# Fitting a minibinder to an SRPBCC family protein

Methionine, with its flexible, sulfur-containing side chain, dominates this site on an SRPBCC family protein from Acidobacteriota. It appears in the site's strands, loops and helical region, alongside a few lysines. The binder is a 63-residue miniprotein that meets this surface with two helices.

Target sequence: MTSIKTATASLPISAEALYTFLADLSKHRAFLEPAAMSFQGTADAHSYVIEVMGMKMPQELVAKTRTPGQLVSLVPGAKKMFDHELRFEIAAAGAGSTLRLVDEADIPMMMQMMGAEKLLQGQLDTALARIQELAANGGLA

Starting binder: SSSSDESELMYFAYAAAFIRRLRREYRAARRRGGEDSEEARRIRRKLRLAEKLYRERYRRYLN

Co-folded model of the target and the binder:
């Protein structure tokens, strides 16, 4: 089991507003595109395709835990390369909020050899940076 | 189960692509420094491990 974490970012929106955005999985298109292709989502689940090593890899994530103002966590659907849980960890910070992404992953040795941990780290860091940008320019509404 | 089979087939497609890349890298390293170079030996060890993991998982998948 590997724990992959971003830095903690400060956001200029309330923890409640951030939670409301993240708790609706259909809204994740805003920070997953353009890398994510063919995005489809509902409040409770989303799917999309990413390209890894020149191959299209379908991704399906389903909401597991949604604790208002604190946590949204996702787990894989039926089509998965490995078991993992992605957590969006939220806290209030005055009028604003903080956000950290954590992925707890059971990565097979073959995929570690392919650099899966580094790839996941980059995906999480990019997602956090995108969410920060959207929060700063009003794109999370 | 169909979704379990799809997940395993996806894994094997990825693993095969990775093994092909390692073979290319091994050939390049061998050209650069010979088969006894540190770079070539390192890639060969990685390639052998990847091939072993592939065979072992494929064997389990068939059973």
């Amino acid at each position: 089991m590997t724990s992959i974490k971003t830095a903690t970012a400060s956001l200029p929106i309330s923890a409640e507003a951030l939670y409301t955005f993240l708790a609706d999985l259909s809204k994740h298109r805003a920070f997953l595109e353009p890398a994510a292709m063919s995005f489809q989502g509902t409040a409770d689940a989303h799917s999309y395709v990413i390209e890894v090593m020149g191959m299209k890899m379908p991704q399906e994530l389903v909401a597991k835990t949604r604790t208002p103002g604190q946590l949204v966590s996702l787990v894989p659907g039926a089509k998965k390369m490995f078991d993992h849980e992605l957590r969006f960890e939220i806290a209030a910070a005055g009028a604003g909020s903080t956000l950290r992404l954590v992925d707890e992953a059971d990565i097979p040795m073959m995929m570690q050899m392919m650099g899966a941990e580094k790839l996941l780290q980059g995906q999480l860091d990019t997602a956090l940076a995108r969410i920060q940008e959207l929060a700063a320019n009003g794109g999370l509404a | 189960s169909s979704s379990s089979d799809e997940s395993e087939l996806m894994y094997f497609a990825y693993a095969a692509a990775f093994i092909r890349r390692l073979r290319r890298e091994y050939r390049a390293a061998r050209r650069r420094g010979g088969e006894d170079s540190e770079e070539a030996r390192r890639i060969r060890r990685k390639l052998r491990l990847a091939e072993k993991l592939y065979r072992e998982r494929y064997r389990r998948y068939l059973n």

Every structure and outcome described here is a computer prediction rather than a measurement. Each variant is made from, and compared with, the baseline, meaning the best design so far. Its mutations are carried forward only if it becomes the new baseline.

## Tyr14Trp/Lys46Leu

Binder Tyr14, in helix 1, rests against target Val52, Met55, Met57 and Met81. Binder Lys46, in helix 2, touches target Met113. Is predicted binding gained or reduced with Tyr14Trp/Lys46Leu?

Prediction: Reduced. Both positions keep their partners, and tryptophan also reaches target Met111 and Met114. The larger ring may fit awkwardly, but either mutation could be responsible.

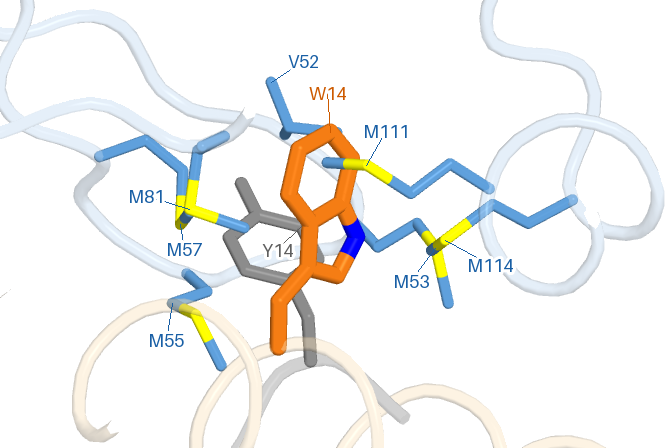
Tyr14Trp near target Val52, Met55 and Met57, with the old side chain gray, the new one orange and target residues blue. Throughout, dashed lines are the polar contacts of just the one model drawn; some don't hold up in repeat predictions, and the text doesn't count them.

## Ser7Asn

Binder Ser7, early in helix 1, hydrogen-bonds to the backbone of target Ala78 and Lys80. What is the expected outcome of Ser7Asn?

Prediction: Probably improved binding, and this becomes the baseline. Asparagine keeps those bonds and also lies against target Lys79 and Lys80. Its longer polar side chain seems to fit this loop more closely.

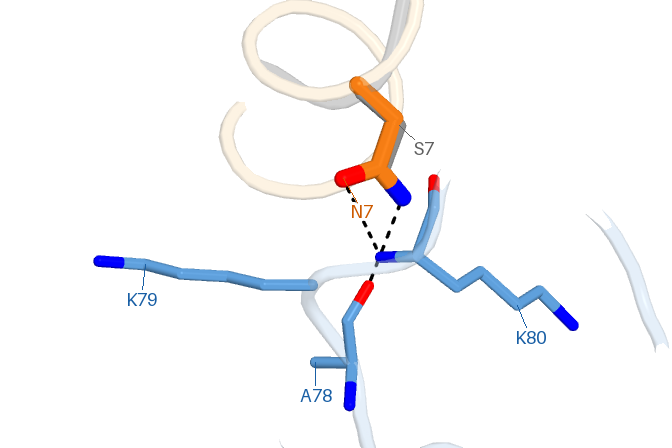
Ser7Asn beside target Ala78, Lys79 and Lys80.

## Leu53Phe

Binder Leu53, in helix 2, sits against the target's helical Met109 and Met110. Is Leu53Phe modelled as a stronger binder than the baseline, or a weaker one?

Prediction: A much weaker one. Phenylalanine keeps both partners and adds target Met113, so lost contact is not the explanation. Perhaps its rigid ring suits the space poorly.

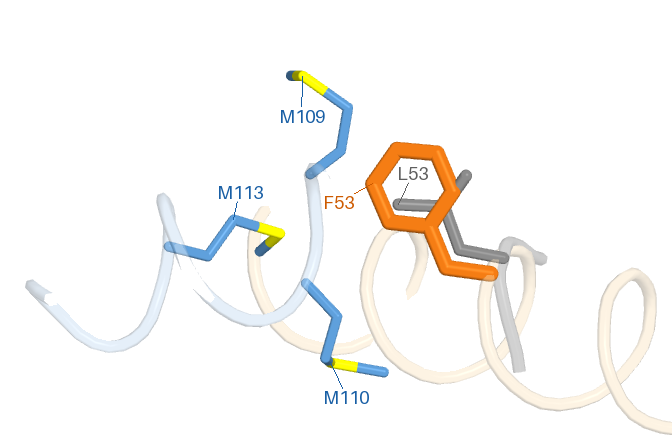
Leu53Phe with target Met109, Met110 and Met113.

## Lys46Leu/Arg57Met

In binder helix 2, Lys46 leans on target Met113 and Arg57 grazes target Pro108. Does predicted binding rise or fall when both become hydrophobic?

Prediction: It falls sharply, and the binder can no longer be placed reliably on the target. Both variants containing Lys46Leu fare poorly, although neither isolates it.

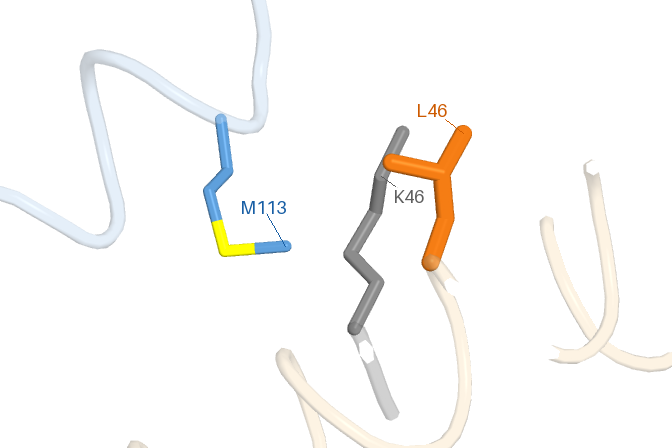
Lys46Leu next to target Met113.

## Met10Gln/Phe18Tyr

In helix 1, binder Met10 contacts target Pro58 and Met81, while binder Phe18 meets target Met110, Met113 and Met114. What should we expect from these more polar replacements?

Prediction: Probably unchanged binding, so the baseline stays. Glutamine loses target Pro58, while tyrosine adds target Met53 and a hydrogen bond to the Met113 backbone. The effects may cancel, or both may be small.

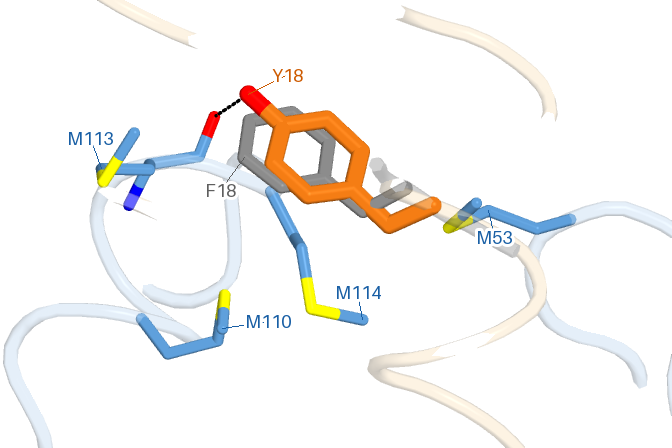
Phe18Tyr among target Met53, Met110, Met113 and Met114.

## Ala16Ser/Asn63Gln

Neither Ala16, in binder helix 1, nor Asn63, at the binder's end, touches the target consistently. Is Ala16Ser/Asn63Gln expected to be a stronger binder or a weaker one?

Prediction: A stronger binder, and both mutations join the baseline. Neither new residue makes steady contact, so the contacts leave this gain unexplained.

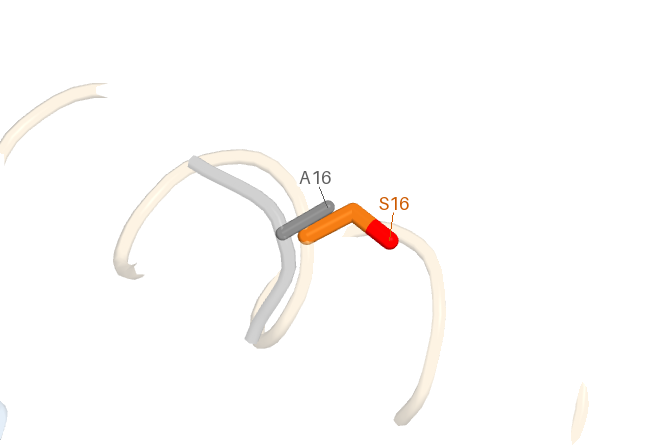
Ala16Ser, with no target residue close enough to draw.

## Leu53Met

Binder Leu53 presents a branched side chain to target Met109 and Met110. Is modelled binding gained or reduced with a longer, unbranched methionine?

Prediction: Reduced. The new side chain also reaches target Met113, but binder Leu49 loses its contact with target Met109. The extra length may disturb neighboring packing.

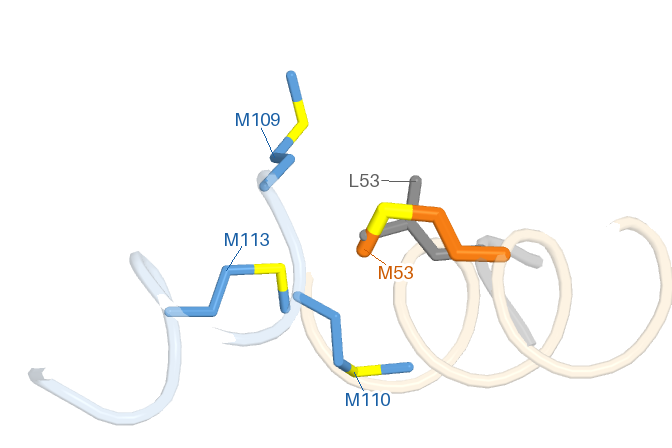
Leu53Met beside target Met109, Met110 and Met113.

## Leu53Phe on the current baseline

With Ala16Ser/Asn63Gln in place, binder Leu53 still touches target Met109 and Met110. What is the expected outcome of phenylalanine in this setting?

Prediction: Probably greatly diminished binding. The ring adds target Met113, while binder Leu49 parts from target Met109. Flexible methionine costs less here, suggesting a space that accommodates rigid bulk especially badly.

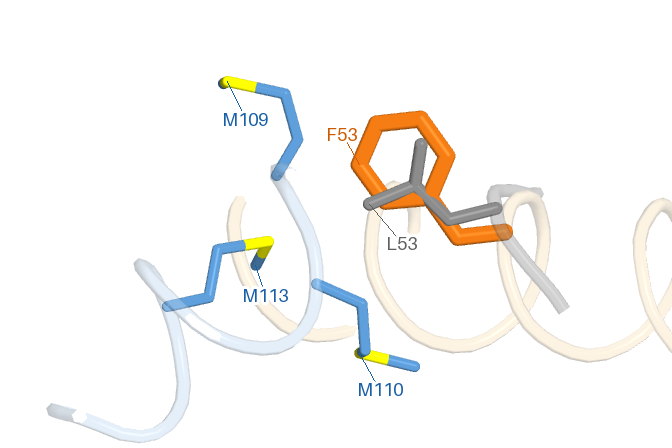
Leu53Phe near target Met109, Met110 and Met113.

## Tyr11Phe/Phe18Ile

Binder Tyr11, in helix 1, touches target Met110, and binder Phe18 spans target Met53, Met110, Met113 and Met114. Does removing the first's hydroxyl and the second's ring give a stronger or weaker predicted binder?

Prediction: A far weaker one. No dependable arrangement of the complex emerges. Altering two neighbors of target Met110 together may unsettle that patch.

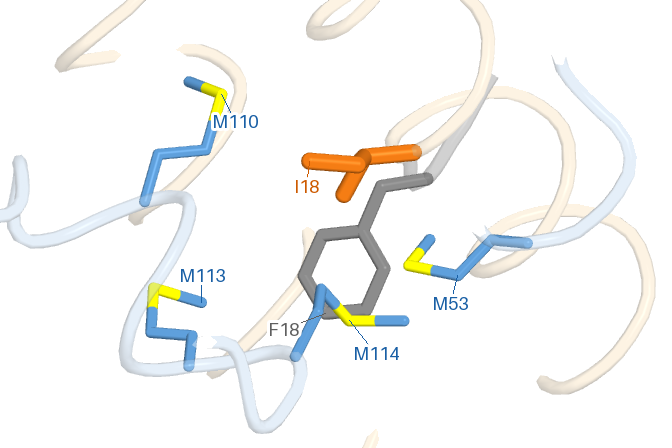
Phe18Ile with target Met53, Met110, Met113 and Met114.

## Glu6His/Ala15Leu

In helix 1, binder Glu6 now only brushes target Lys79, its salt-bridge partner in the starting design. Binder Ala15 lies against target Met110. Is predicted binding gained or reduced with Glu6His/Ala15Leu?

Prediction: Greatly reduced, leaving the binder's position uncertain. Leucine may overfill a space that fits alanine, although histidine could also contribute.

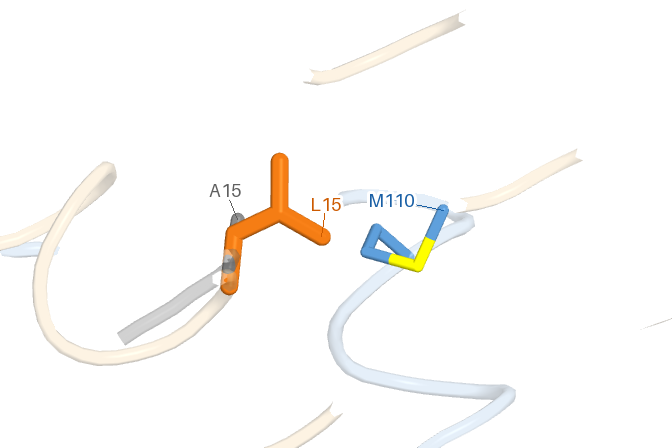
Ala15Leu beside target Met110.

## Glu6Asp

Binder Glu6 has only a glancing contact with target Lys79. What is the expected outcome of shortening it while keeping its charge?

Prediction: Probably unchanged binding, and the baseline keeps glutamate. Aspartate finds no steady partner, suggesting that this contact matters little.

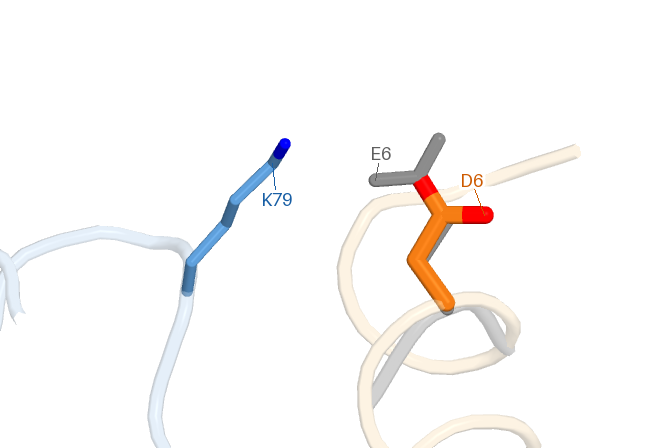
Glu6Asp near target Lys79.

## Phe18Val

Binder Phe18 sits among target Met53, Met110, Met113 and Met114. Does the much smaller valine make a stronger or weaker predicted binder?

Prediction: Neither; it binds about equally, and phenylalanine stays. Valine retains only target Met110 and Met114. Binder Tyr14 trades its packing on target Met57 and its hydrogen bonds to the target backbone for target Met110 and Met111, while binder Met10 picks up target Met57. This rearrangement may compensate for the missing ring.

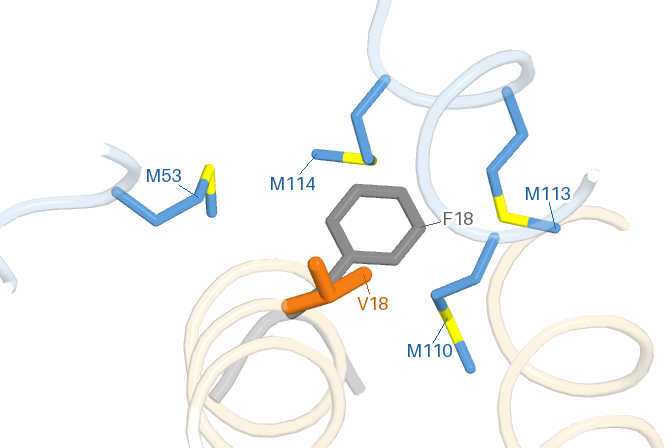
Phe18Val among target Met53, Met110, Met113 and Met114.

## Tyr11Phe/Ala17Arg

Along binder helix 1, Tyr11 meets target Met110 and Ala17 meets target Met55. Does modelled binding rise or fall with Tyr11Phe/Ala17Arg?

Prediction: It falls. Yet phenylalanine adds target Met81 and Met111, and arginine adds packing and a backbone hydrogen bond with target Met53. Losing the hydroxyl or placing a charge among methionines might outweigh these additions.

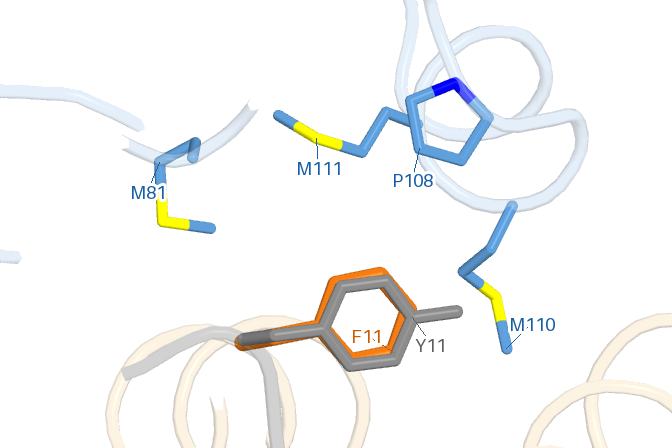
Tyr11Phe with target Met81, Pro108, Met110 and Met111.

## Glu6Asp/Leu53Phe

Binder Glu6 skims target Lys79, and binder Leu53 rests on target Met109 and Met110. What outcome should we expect from combining these mutations?

Prediction: Probably severely diminished binding, with no trustworthy placement of the binder. The single mutations point to Leu53Phe as the likely cause.

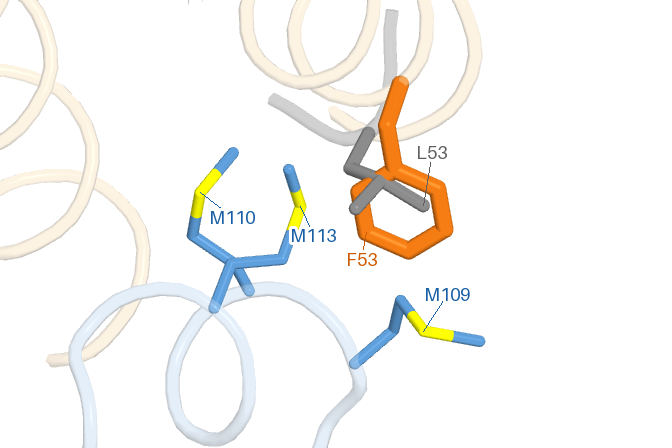
Leu53Phe alongside target Met109, Met110 and Met113.

## Tyr11Met/Ala17Phe

This pair removes a ring from binder Tyr11, beside target Met110, and adds one at binder Ala17, beside target Met55. Is the variant predicted to bind more strongly or more weakly?

Prediction: Far more weakly. The complex is too uncertain for its contacts to be read. Lost aromatic packing and new crowding are both plausible causes.

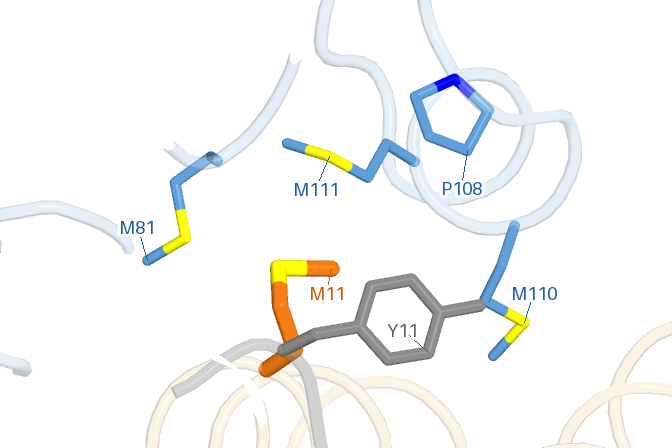
Tyr11Met near target Met81, Pro108, Met110 and Met111.

## Ser4Asp/Tyr14Leu

Binder Ser4, in helix 1, has no steady target partner. Binder Tyr14 contacts target Val52, Met55, Met57 and Met81 and hydrogen-bonds to the target backbone at Lys56 and Met57. Is predicted binding gained or reduced with Ser4Asp/Tyr14Leu?

Prediction: Gained, and both mutations enter the baseline. Leucine gives up the hydrogen bonds and nestles among target Val52, Met53, Met57 and Met114. Binder Met10 moves from target Met81 to Met57, binder Ala13 gains target Met55, and binder Asn7 loses target Lys79. Asp4 makes no steady contact, so a better hydrophobic fit is a likely explanation, though neither mutation is tested alone.

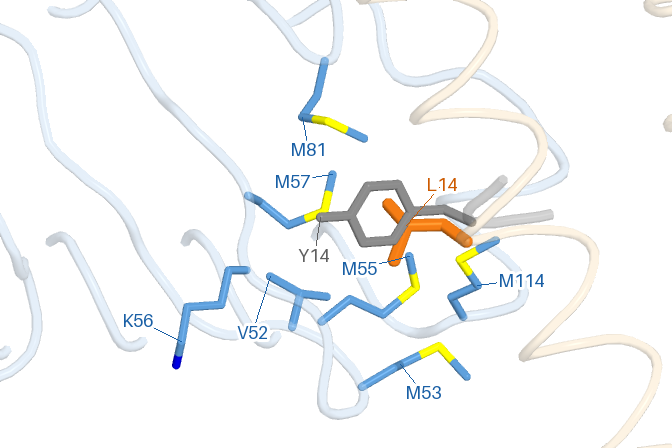
Tyr14Leu among target Val52, Met53, Met55, Met57 and Met114.

## Tyr11Pro

Binder Tyr11 now lies against both target Met110 and Met111. What is the expected outcome of proline here?

Prediction: Probably much diminished binding. Proline touches only target Met111. It also lacks the backbone hydrogen that helices use for bonding, so it may distort helix 1.

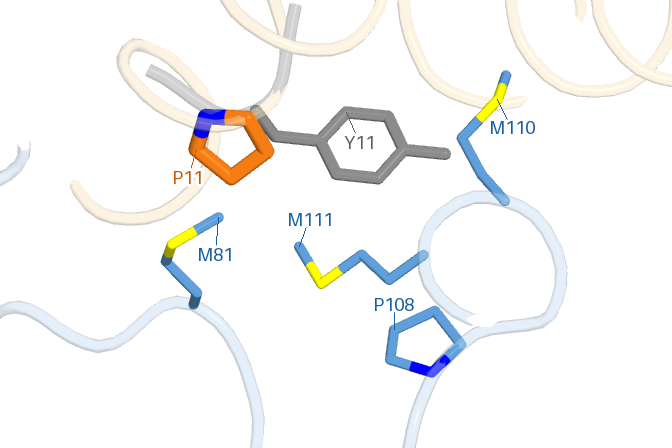
Tyr11Pro beside target Met81, Pro108, Met110 and Met111.

## Tyr11Leu/Phe18Leu

Binder Tyr11 covers target Met110 and Met111, while binder Phe18 reaches target Met53, Met110, Met113 and Met114. Do two leucines make a stronger or weaker predicted binder?

Prediction: A much weaker one. Neither leucine touches target Met110, and binder Leu14 loses target Val52 and Met114. New contacts, such as binder Ile19 with target Met114, apparently cannot compensate.

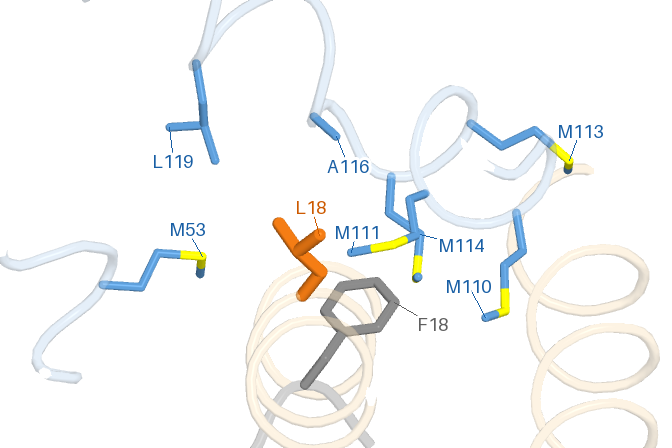
Phe18Leu with target Met53, Met110, Met111, Met113 and Met114.

## Asn7Met/Phe18Met

Binder Asn7 hydrogen-bonds to the target backbone at Ala78 and Lys80, and binder Phe18 bridges target Met53 and the helical methionines. Is modelled binding gained or reduced with methionine at both positions?

Prediction: Greatly reduced. Binder Met7 touches target Lys79, Lys80 and Met81 but cannot make those hydrogen bonds. Binder Met18 lacks the contact with target Met53, and binder Leu14 loses target Val52, although binder Glu6 regains its salt bridge. The missing hydrogen bonds are a plausible cause, but either mutation may contribute.

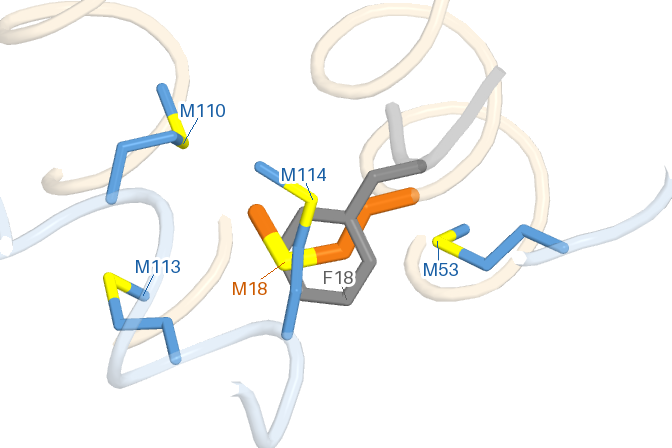
Phe18Met among target Met53, Met110, Met113 and Met114.

## What this target wants from a binder

The best design carries Ser4Asp/Ser7Asn/Tyr14Leu/Ala16Ser/Asn63Gln. It is predicted to bind far better than the starting design, with a confidently modelled interface.

Final binder: SSSDDENELMYFALASAFIRRLRREYRAARRRGGEDSEEARRIRRKLRLAEKLYRERYRRYLQ

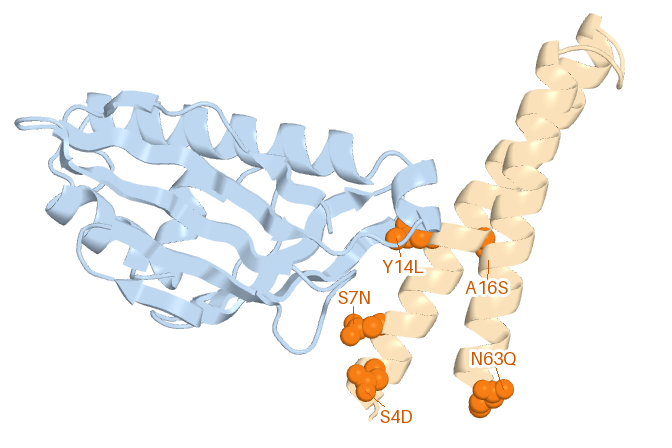
The final complex, with the target pale blue, the binder pale orange and side chains that differ from the start as orange spheres.

The predictions favor a closely fitted hydrophobic face with a polar anchor at its edge. That anchor is binder Asn7, which bonds to the backbone of target Ala78 and Lys80 and is the only improvement traced to a single mutation.

Along binder helix 1, the favored design places leucine at 14, between target Val52, Met53, Met57 and Met114, and tyrosine at 11, over target Met110 and Met111. Every variant replacing that tyrosine fares worse, although most carry another mutation. Binder position 18 appears more tolerant, with valine matching phenylalanine while Tyr14 is present. Binder Met10, Ala13, Ala15 and Arg21 complete this face. In binder helix 2, Lys46, Leu49, Ala50 and Leu53 cover target Met109, Met110 and Met113.

The predictions argue against phenylalanine or methionine at binder position 53 and proline at 11. More tentatively, paired mutations discourage enlarging the alanines at 15 and 17, or making 7 and 46 hydrophobic. On this methionine-rich surface, a side chain that touches more residues often gives weaker predicted binding, so choose each for how its shape fits among its neighbors.